The binder, a nanobody, covered a surface of a Spirochaetota helix-turn-helix domain protein made up of helices and the neighbouring strands, with a loop between those strands. All structures and outcomes here were computed, with each verdict resting on a predicted complex and none on an assay.

Target sequence: MNRIVHEQSRLKILVHLSAAEAVSFPELKEALGMTAGNLSIQLKTLEENGYIESEKSFVDNKPRTNLRITEAGRDALVEYLEEMEALLASLKKGNGGRS

Starting nanobody: QVQLVETGGGLVQAGGSLRLSCVASGGISSIDAMGWFRQAPGKERDFVAGIIISSGNTYYQDSVKGRFTISRDNAKNTVYLQMNSLKPEDTAVYYCKADLTGGNPYEIVDDVWGRGTLVTVSS

Computed backbone of the complex, before any changes:
Amino acid sequence: MNRIVHEQSRLKILVHLSAAEAVSFPELKEALGMTAGNLSIQLKTLEENGYIESEKSFVDNKPRTNLRITEAGRDALVEYLEEMEALLASLKKGNGGRS
Amino acid sequence: QVQLVETGGGLVQAGGSLRLSCVASGGISSIDAMGWFRQAPGKERDFVAGIIISSGNTYYQDSVKGRFTISRDNAKNTVYLQMNSLKPEDTAVYYCKADLTGGNPYEIVDDVWGRGTLVTVSS
């Protein structure tokens, strides 16, 4: 189980970014209901692992940091979900199977 | 605290060129982006050009694209605005701006402005 992806806040971030093209820091903070401090810590961890990237640009004549999931981040998220599906299948087999 | 000082303004004939400089000092490691704005008499302060310090990527108002170039010299903590093919409508006070982060690199938390430098373009 990928511990970087498994953590609840980071999982929510990756899921949100997988559904969107790019999201600004304020938009992501509002969407997830996270504090700026906690969000920045989680984003730093994800970026250090290569699962997201940040891009700074000017939007409406002001600098803005946009966030997006990388190909590696998408792959890690899919792998995590597949492991979770296998775990759930194991629980169903144990509950309904004959030993 | 970050301080910005603009130089290079003056009087120039239409079709001429000027190079503005903005020297940053103080807590410059917090500067995330820098830009140039201008204010003509009786008008609001408008964006001219911007540069992202980390990437060097540049952005321009449409009316100055192809005529103005923003650049930086990180060794001197200086941002330049090269203004070519100047027109009378470019006459304005030009202001340097810096956008600052705090401890969170993803969030701009403050800005600082220079005092401005006057550019006058005569016909």

Numbering ran sequentially along each chain, without an antibody scheme. At the start, the binder's CDR3 reached the helices around target Phe25, Leu43 and Glu47, while CDR1, CDR2 and part of the framework lay along the stretch from target Lys56 to Pro63. Every replacement was made in the binder, on the current lead.

The first candidate changed aspartate 99 to tyrosine in CDR3, which seemed to help predicted binding. The aspartate had touched only target Pro63, whereas the tyrosine also lay against target Phe58. An aromatic ring probably suited these nonpolar neighbours better than a carboxylate did. This became the current lead.

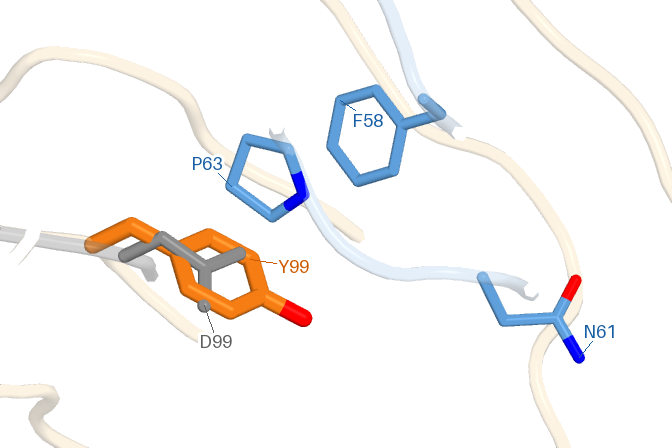
Aspartate 99 to tyrosine near target Phe58, Asn61 and Pro63, with the old side chain gray, the new one orange and target residues blue. Each close-up shows one of several predicted models, with close polar atoms joined by dashes; the text follows the consensus of the predictions, so the two can differ.

Tyrosine 106 to threonine, in CDR3, looked like a large step backward in the model. The tyrosine had nestled among target Phe25, Ser40, Leu43, Lys44, Ser54, Thr65 and Leu67, hydrogen bonding to Glu47 and to the backbone of Leu43 and Lys44. Threonine kept only Phe25 and Thr65, and was apparently too short to fill the pocket. A new hydrogen bond from binder Asn104 to target Ser40 did not compensate.

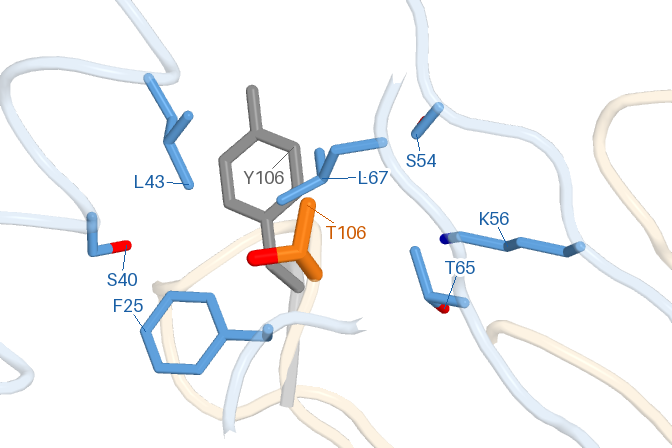
Tyrosine 106 to threonine among target Phe25, Leu43, Thr65 and Leu67.

With isoleucine 51 to valine in CDR2 and tyrosine 99 to phenylalanine, predicted affinity stayed level with the current lead. Either residue at 51 only grazed target Phe58. Phenylalanine kept the contacts with target Phe58 and Pro63, suggesting that the ring mattered more than the hydroxyl. Neither replacement was kept.

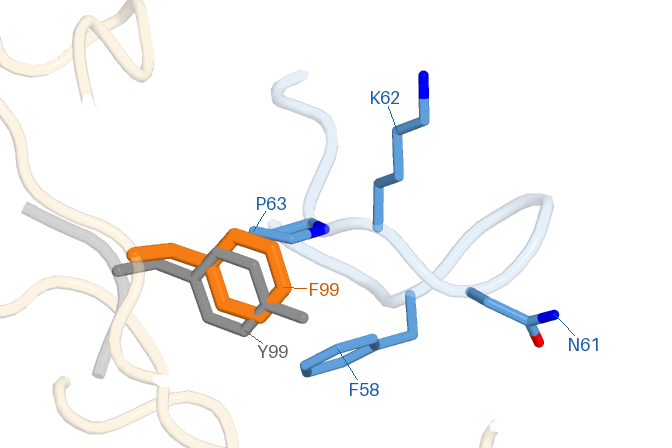
Tyrosine 99 to phenylalanine beside target Phe58 and Pro63.

The computed effect of tyrosine 59 to asparagine in CDR2, together with asparagine 104 to aspartate in CDR3, was negative. Asn59 still met target Phe58 but no longer Ser57. Asp104 hydrogen bonded to target Ser40, where the asparagine had simply rested, and binder Tyr106 lost target Ser54. The cost could not be assigned to either replacement.

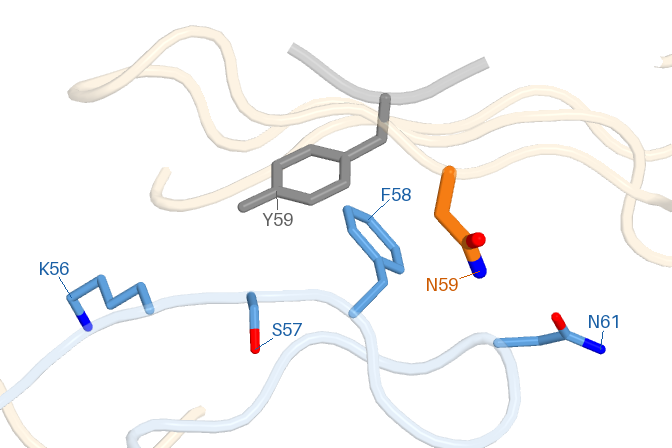
Tyrosine 59 to asparagine near target Ser57 and Phe58.

When the binder took on tyrosine 59 to aspartate alone, its predicted engagement was preserved. It too gave up target Ser57 and retained Phe58, so that loss seemed cheap, which cast some suspicion on Asp104 in the previous candidate. The current lead stood.

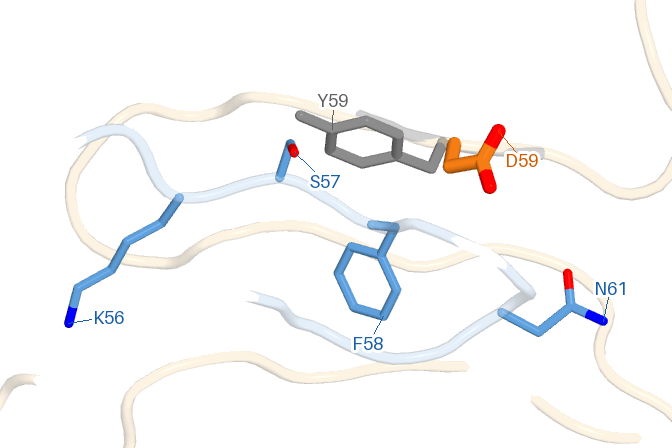
Tyrosine 59 to aspartate near target Ser57 and Phe58.

The model suggested that isoleucine 52 to aspartate in CDR2, with proline 105 to threonine in CDR3, severely hindered recognition. Ile52 had spanned target Lys56, Ser57 and Phe58, but aspartate reached only Lys56. Thr105 lacked the proline's backbone hydrogen bond to that lysine, and binder Tyr106 slipped from target Ser54 and Thr65. Lost nonpolar cover or a looser loop could have been responsible, despite new bonds from binder Tyr59 and Tyr99 to the target backbone.

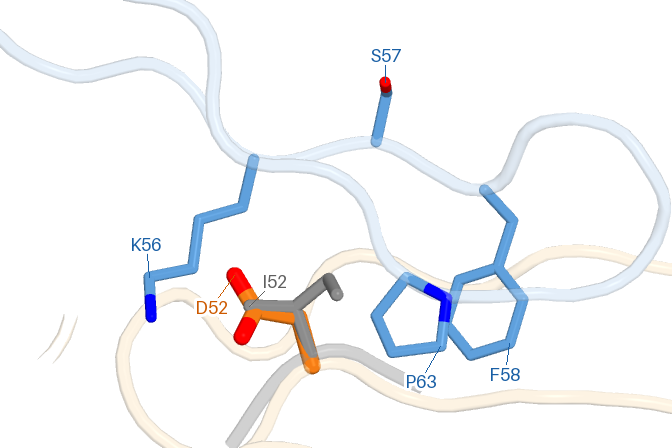
Isoleucine 52 to aspartate beside target Lys56, Ser57 and Phe58.

Tyrosine 99 to glutamate appeared to hurt predicted binding badly. Like the original aspartate, glutamate touched target Pro63 and missed Phe58, reinforcing the inference that this spot favored a ring over an acid.

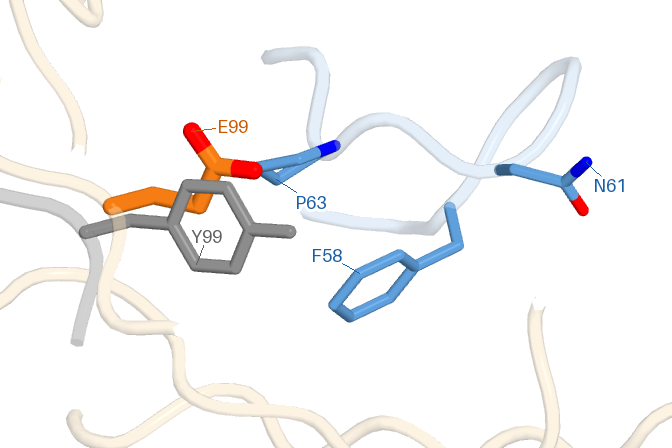
Tyrosine 99 to glutamate near target Phe58 and Pro63.

The candidate with isoleucine 52 to glutamine and tyrosine 59 to histidine looked like a wash in the model. Gln52 stayed against target Lys56 and Phe58 and hydrogen bonded to the Ser57 backbone. His59 left Ser57, kept Phe58 and bonded to target Asn61. Binder Asn104 gained target Phe25, while binder Asp32, Ala33 and Phe47 lost some packing. Gains and losses may have cancelled, and the pair was not kept.

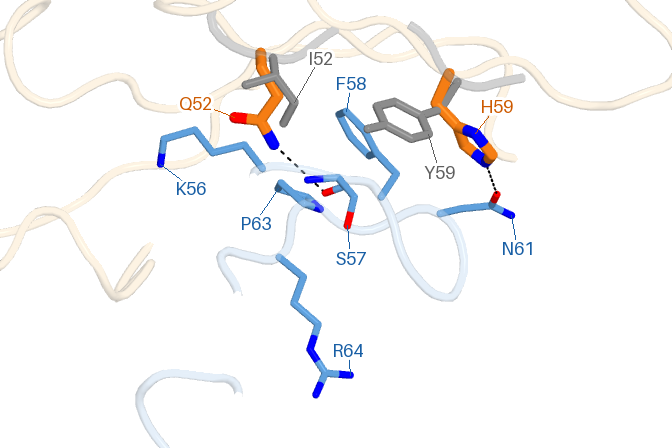
Isoleucine 52 to glutamine and tyrosine 59 to histidine near target Lys56, Ser57, Phe58 and Asn61.

For methionine 34 to valine in CDR1, computed affinity showed no real departure from the current lead. Both side chains hardly reached target Phe58, leaving little to gain or lose. Methionine stayed.

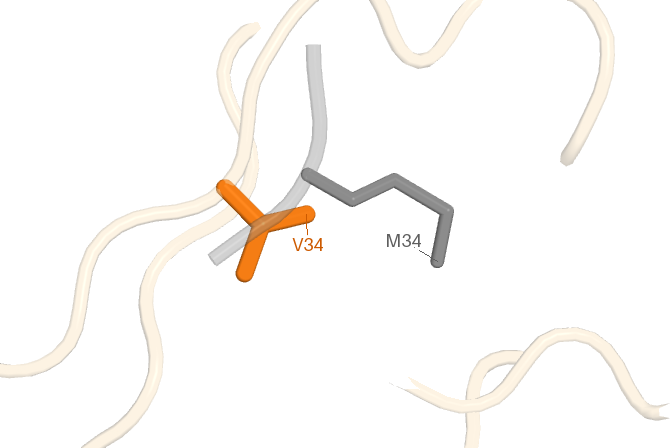
Methionine 34 to valine, with no target residue close enough to be drawn.

The predicted effect of glycine 50 to glutamate in CDR2, plus tyrosine 99 to lysine, was strongly negative. The complex could not be modelled reliably, so the new contacts were unknown. Both replacements put charge where the old residues had been near target Phe58, a plausible but unconfirmed cause.

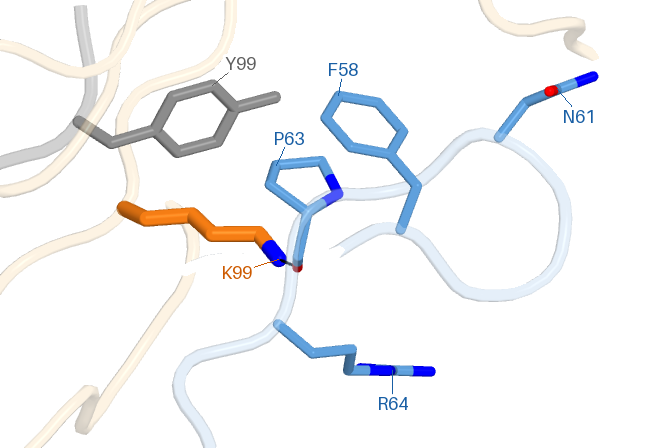
Tyrosine 99 to lysine near target Phe58, Asn61 and Pro63.

With tyrosine 59 to alanine, engagement was expected to hold steady. Even a methyl group still met target Phe58, though not Ser57, so a large side chain seemed unnecessary here. The current lead was unchanged.

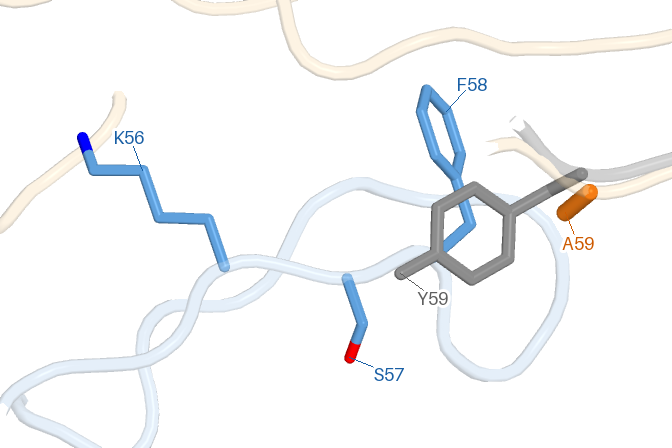
Tyrosine 59 to alanine near target Ser57 and Phe58.

The model indicated that glycine 50 to threonine, with aspartate 111 to glutamate in CDR3, enhanced recognition. Threonine settled against target Phe58, which glycine had only brushed. The longer Glu111 formed a salt bridge with target Lys62, where aspartate had made no steady contact. Binder Phe37 gained target Asn61, and binder Tyr99 gained Lys62 and a hydrogen bond to the Asn61 backbone, while binder Ala33 and Ile52 shed contacts. Either replacement could have driven the gain, and both passed into the current lead.

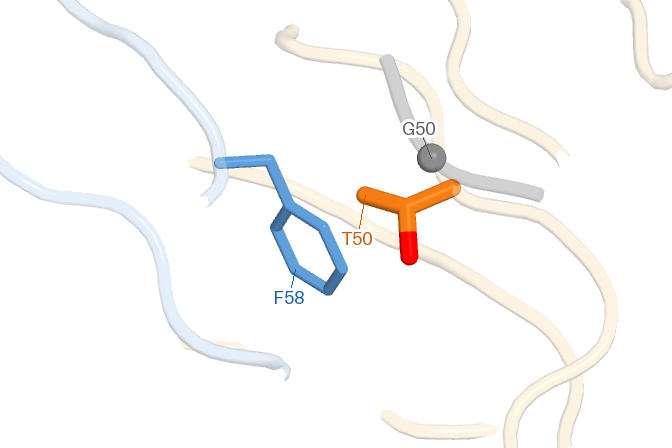
Glycine 50 to threonine beside target Phe58.

Tyrosine 59 to leucine with tyrosine 99 to arginine seemed to do heavy damage to predicted binding. No trustworthy arrangement of the complex emerged. Since position 59 had tolerated varied residues, the likelier cause was trading the ring that had met target Phe58, Lys62 and Pro63 for a positive charge near that lysine.

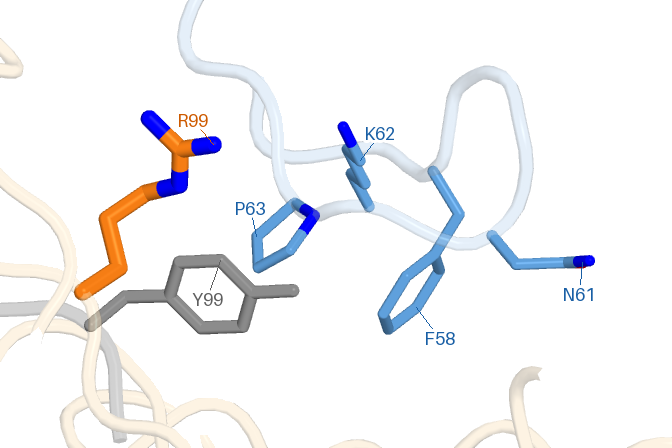
Tyrosine 99 to arginine near target Phe58, Lys62 and Pro63.

Glutamate 107 to tyrosine, in CDR3, looked like a step backward in the prediction. The ring kept target Phe25 and added Ala36, and binder Asn104 bonded to target Ser40. However, binder Tyr106 lost target Ser54 and Thr65, so the added bulk may have unseated its neighbour.

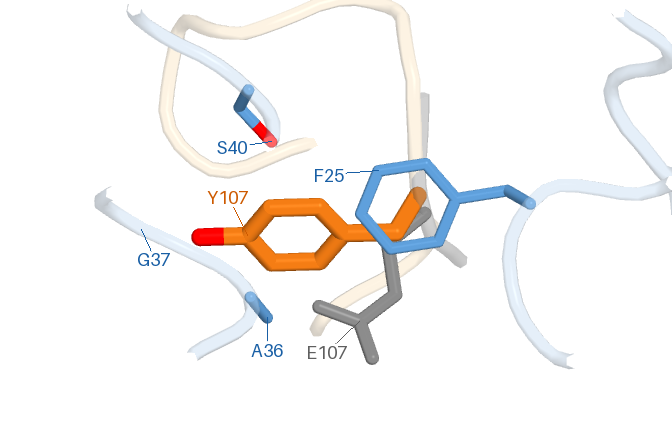
Glutamate 107 to tyrosine near target Phe25, Ala36 and Ser40.

Aspartate 32 to tyrosine in CDR1, with tyrosine 59 to leucine, left predicted affinity about equal to the current lead. Tyr32 gave up the salt bridge to target Lys56 but still lay against it, reached Pro63, and hydrogen bonded to Thr65 and the backbone of Arg64 and Thr65. Leu59 traded target Ser57 for Asn61. Binder Ala33 and Ile52 gained contacts, but binder Phe47 and Tyr99 left target Phe58 and binder Phe37 left Asn61, perhaps offsetting the gains. The pair was not kept, though its tolerance of Leu59 pointed further toward Arg99 in the earlier pairing.

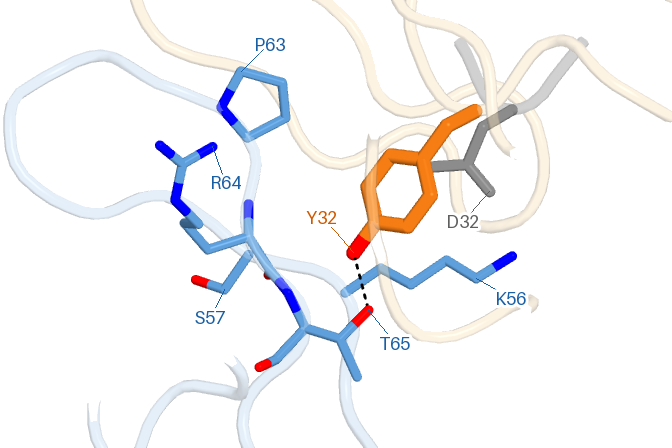
Aspartate 32 to tyrosine near target Lys56, Pro63, Arg64 and Thr65.

The computed effect of tyrosine 59 to arginine with tyrosine 99 to arginine was sharply negative. Again the model found no dependable binding position. Losing the Tyr99 ring and adding positive charge near target Lys56 and Lys62 could have explained this, though neither arginine was tested alone.

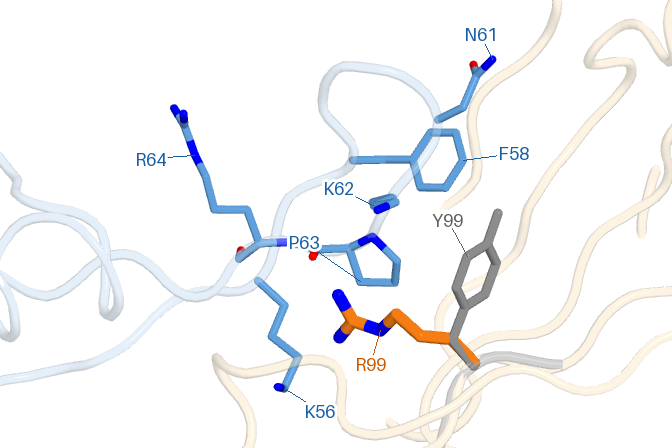
Tyrosine 99 to arginine, laid onto the earlier design's pose, near target Phe58, Lys62 and Pro63.

When the binder took on aspartate 32 to alanine and tyrosine 59 to phenylalanine, its predicted engagement was enhanced. Ala32 touched target Lys56 without the salt bridge, and Phe59 met target Ser57 and Phe58 just as tyrosine had. The contacts did not explain the gain, although shedding polar groups can lower the cost of displacing water. Both replacements joined the current lead.

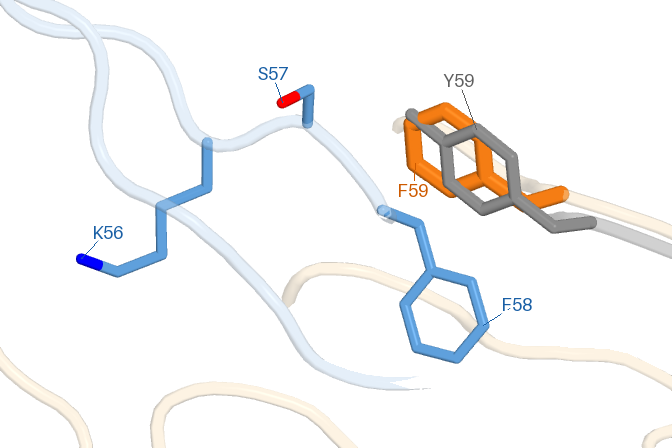
Tyrosine 59 to phenylalanine beside target Ser57 and Phe58.

The model suggested that tyrosine 99 to tryptophan, with isoleucine 108 to tyrosine in CDR3, greatly hindered recognition. Trp99 kept target Phe58 and Pro63 but lost Lys62 and the Asn61 backbone bond. Tyr108 extended beyond Pro63 to target Lys56 and Arg64, while binder Ala32 lost Lys56 and binder Pro105 lost target Lys44. Together, the larger side chains may have crowded the space around Pro63.

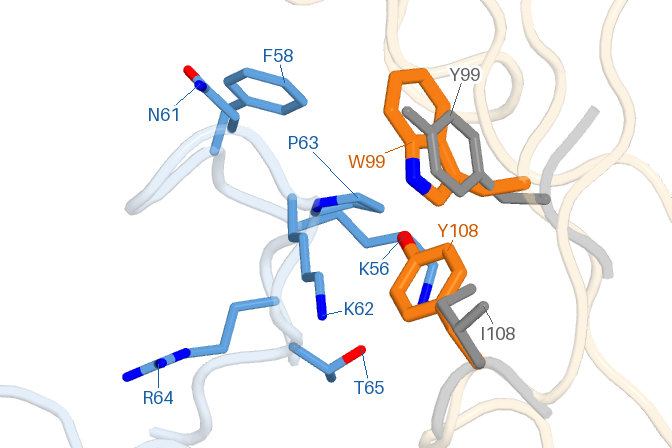
Tyrosine 99 to tryptophan and isoleucine 108 to tyrosine around target Lys56, Phe58, Pro63 and Arg64.

Proline 105 to leucine with tyrosine 106 to phenylalanine seemed very harmful to predicted binding. Leu105 kept the backbone bond to target Lys56 but left Lys44. Phe106 stayed in the pocket but lost target Lys44 and Ser54 and, lacking a hydroxyl, the bonds to Glu47 and the Leu43 and Lys44 backbone. The missing hydroxyl was a plausible cause, but so was losing the proline's rigidity.

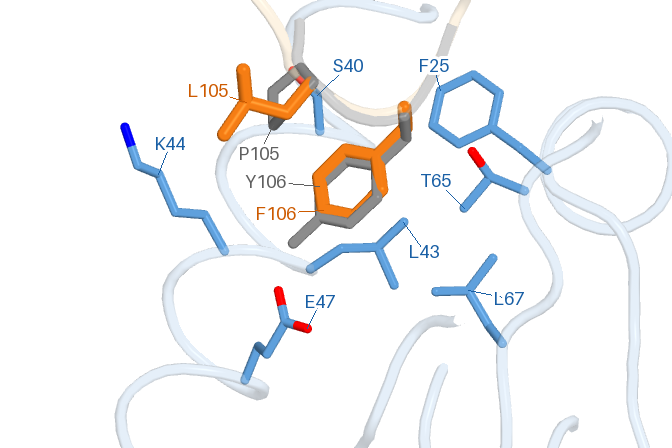
Tyrosine 106 to phenylalanine and proline 105 to leucine near target Phe25, Leu43, Lys44 and Glu47.

The best design overall carried Ala32, Thr50, Phe59, Tyr99 and Glu111. It was predicted to bind far better than the start, with a confidently modelled interface, although the Glu111 salt bridge was not among its final contacts.

Final nanobody: QVQLVETGGGLVQAGGSLRLSCVASGGISSIAAMGWFRQAPGKERDFVATIIISSGNTFYQDSVKGRFTISRDNAKNTVYLQMNSLKPEDTAVYYCKAYLTGGNPYEIVDEVWGRGTLVTVSS

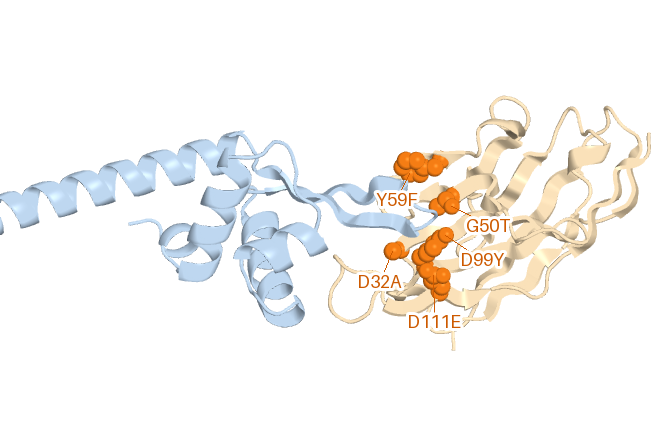
The whole final complex, with the target pale blue, the binder pale orange and side chains differing from the start as orange spheres.

The predictions favored a binder built on two aromatic anchors. Tyrosine at binder position 106 filled the pocket lined by target Phe25, Leu43 and Leu67 and hydrogen bonded to Glu47, with binder Pro105 beside it. Tyrosine, or apparently phenylalanine, at position 99 covered target Phe58 and Pro63. Around these, the predictions favored threonine at 50 together with glutamate at 111, and alanine at 32 together with phenylalanine at 59. Position 59 was otherwise permissive, and position 32 needed no salt bridge. They disfavored charge at 99, a short side chain at 106 and an aromatic ring at 107. On evidence from paired replacements only, they also disfavored an acid at 52 or 104, extra bulk at 99 and 108, and giving up Pro105 or the Tyr106 hydroxyl.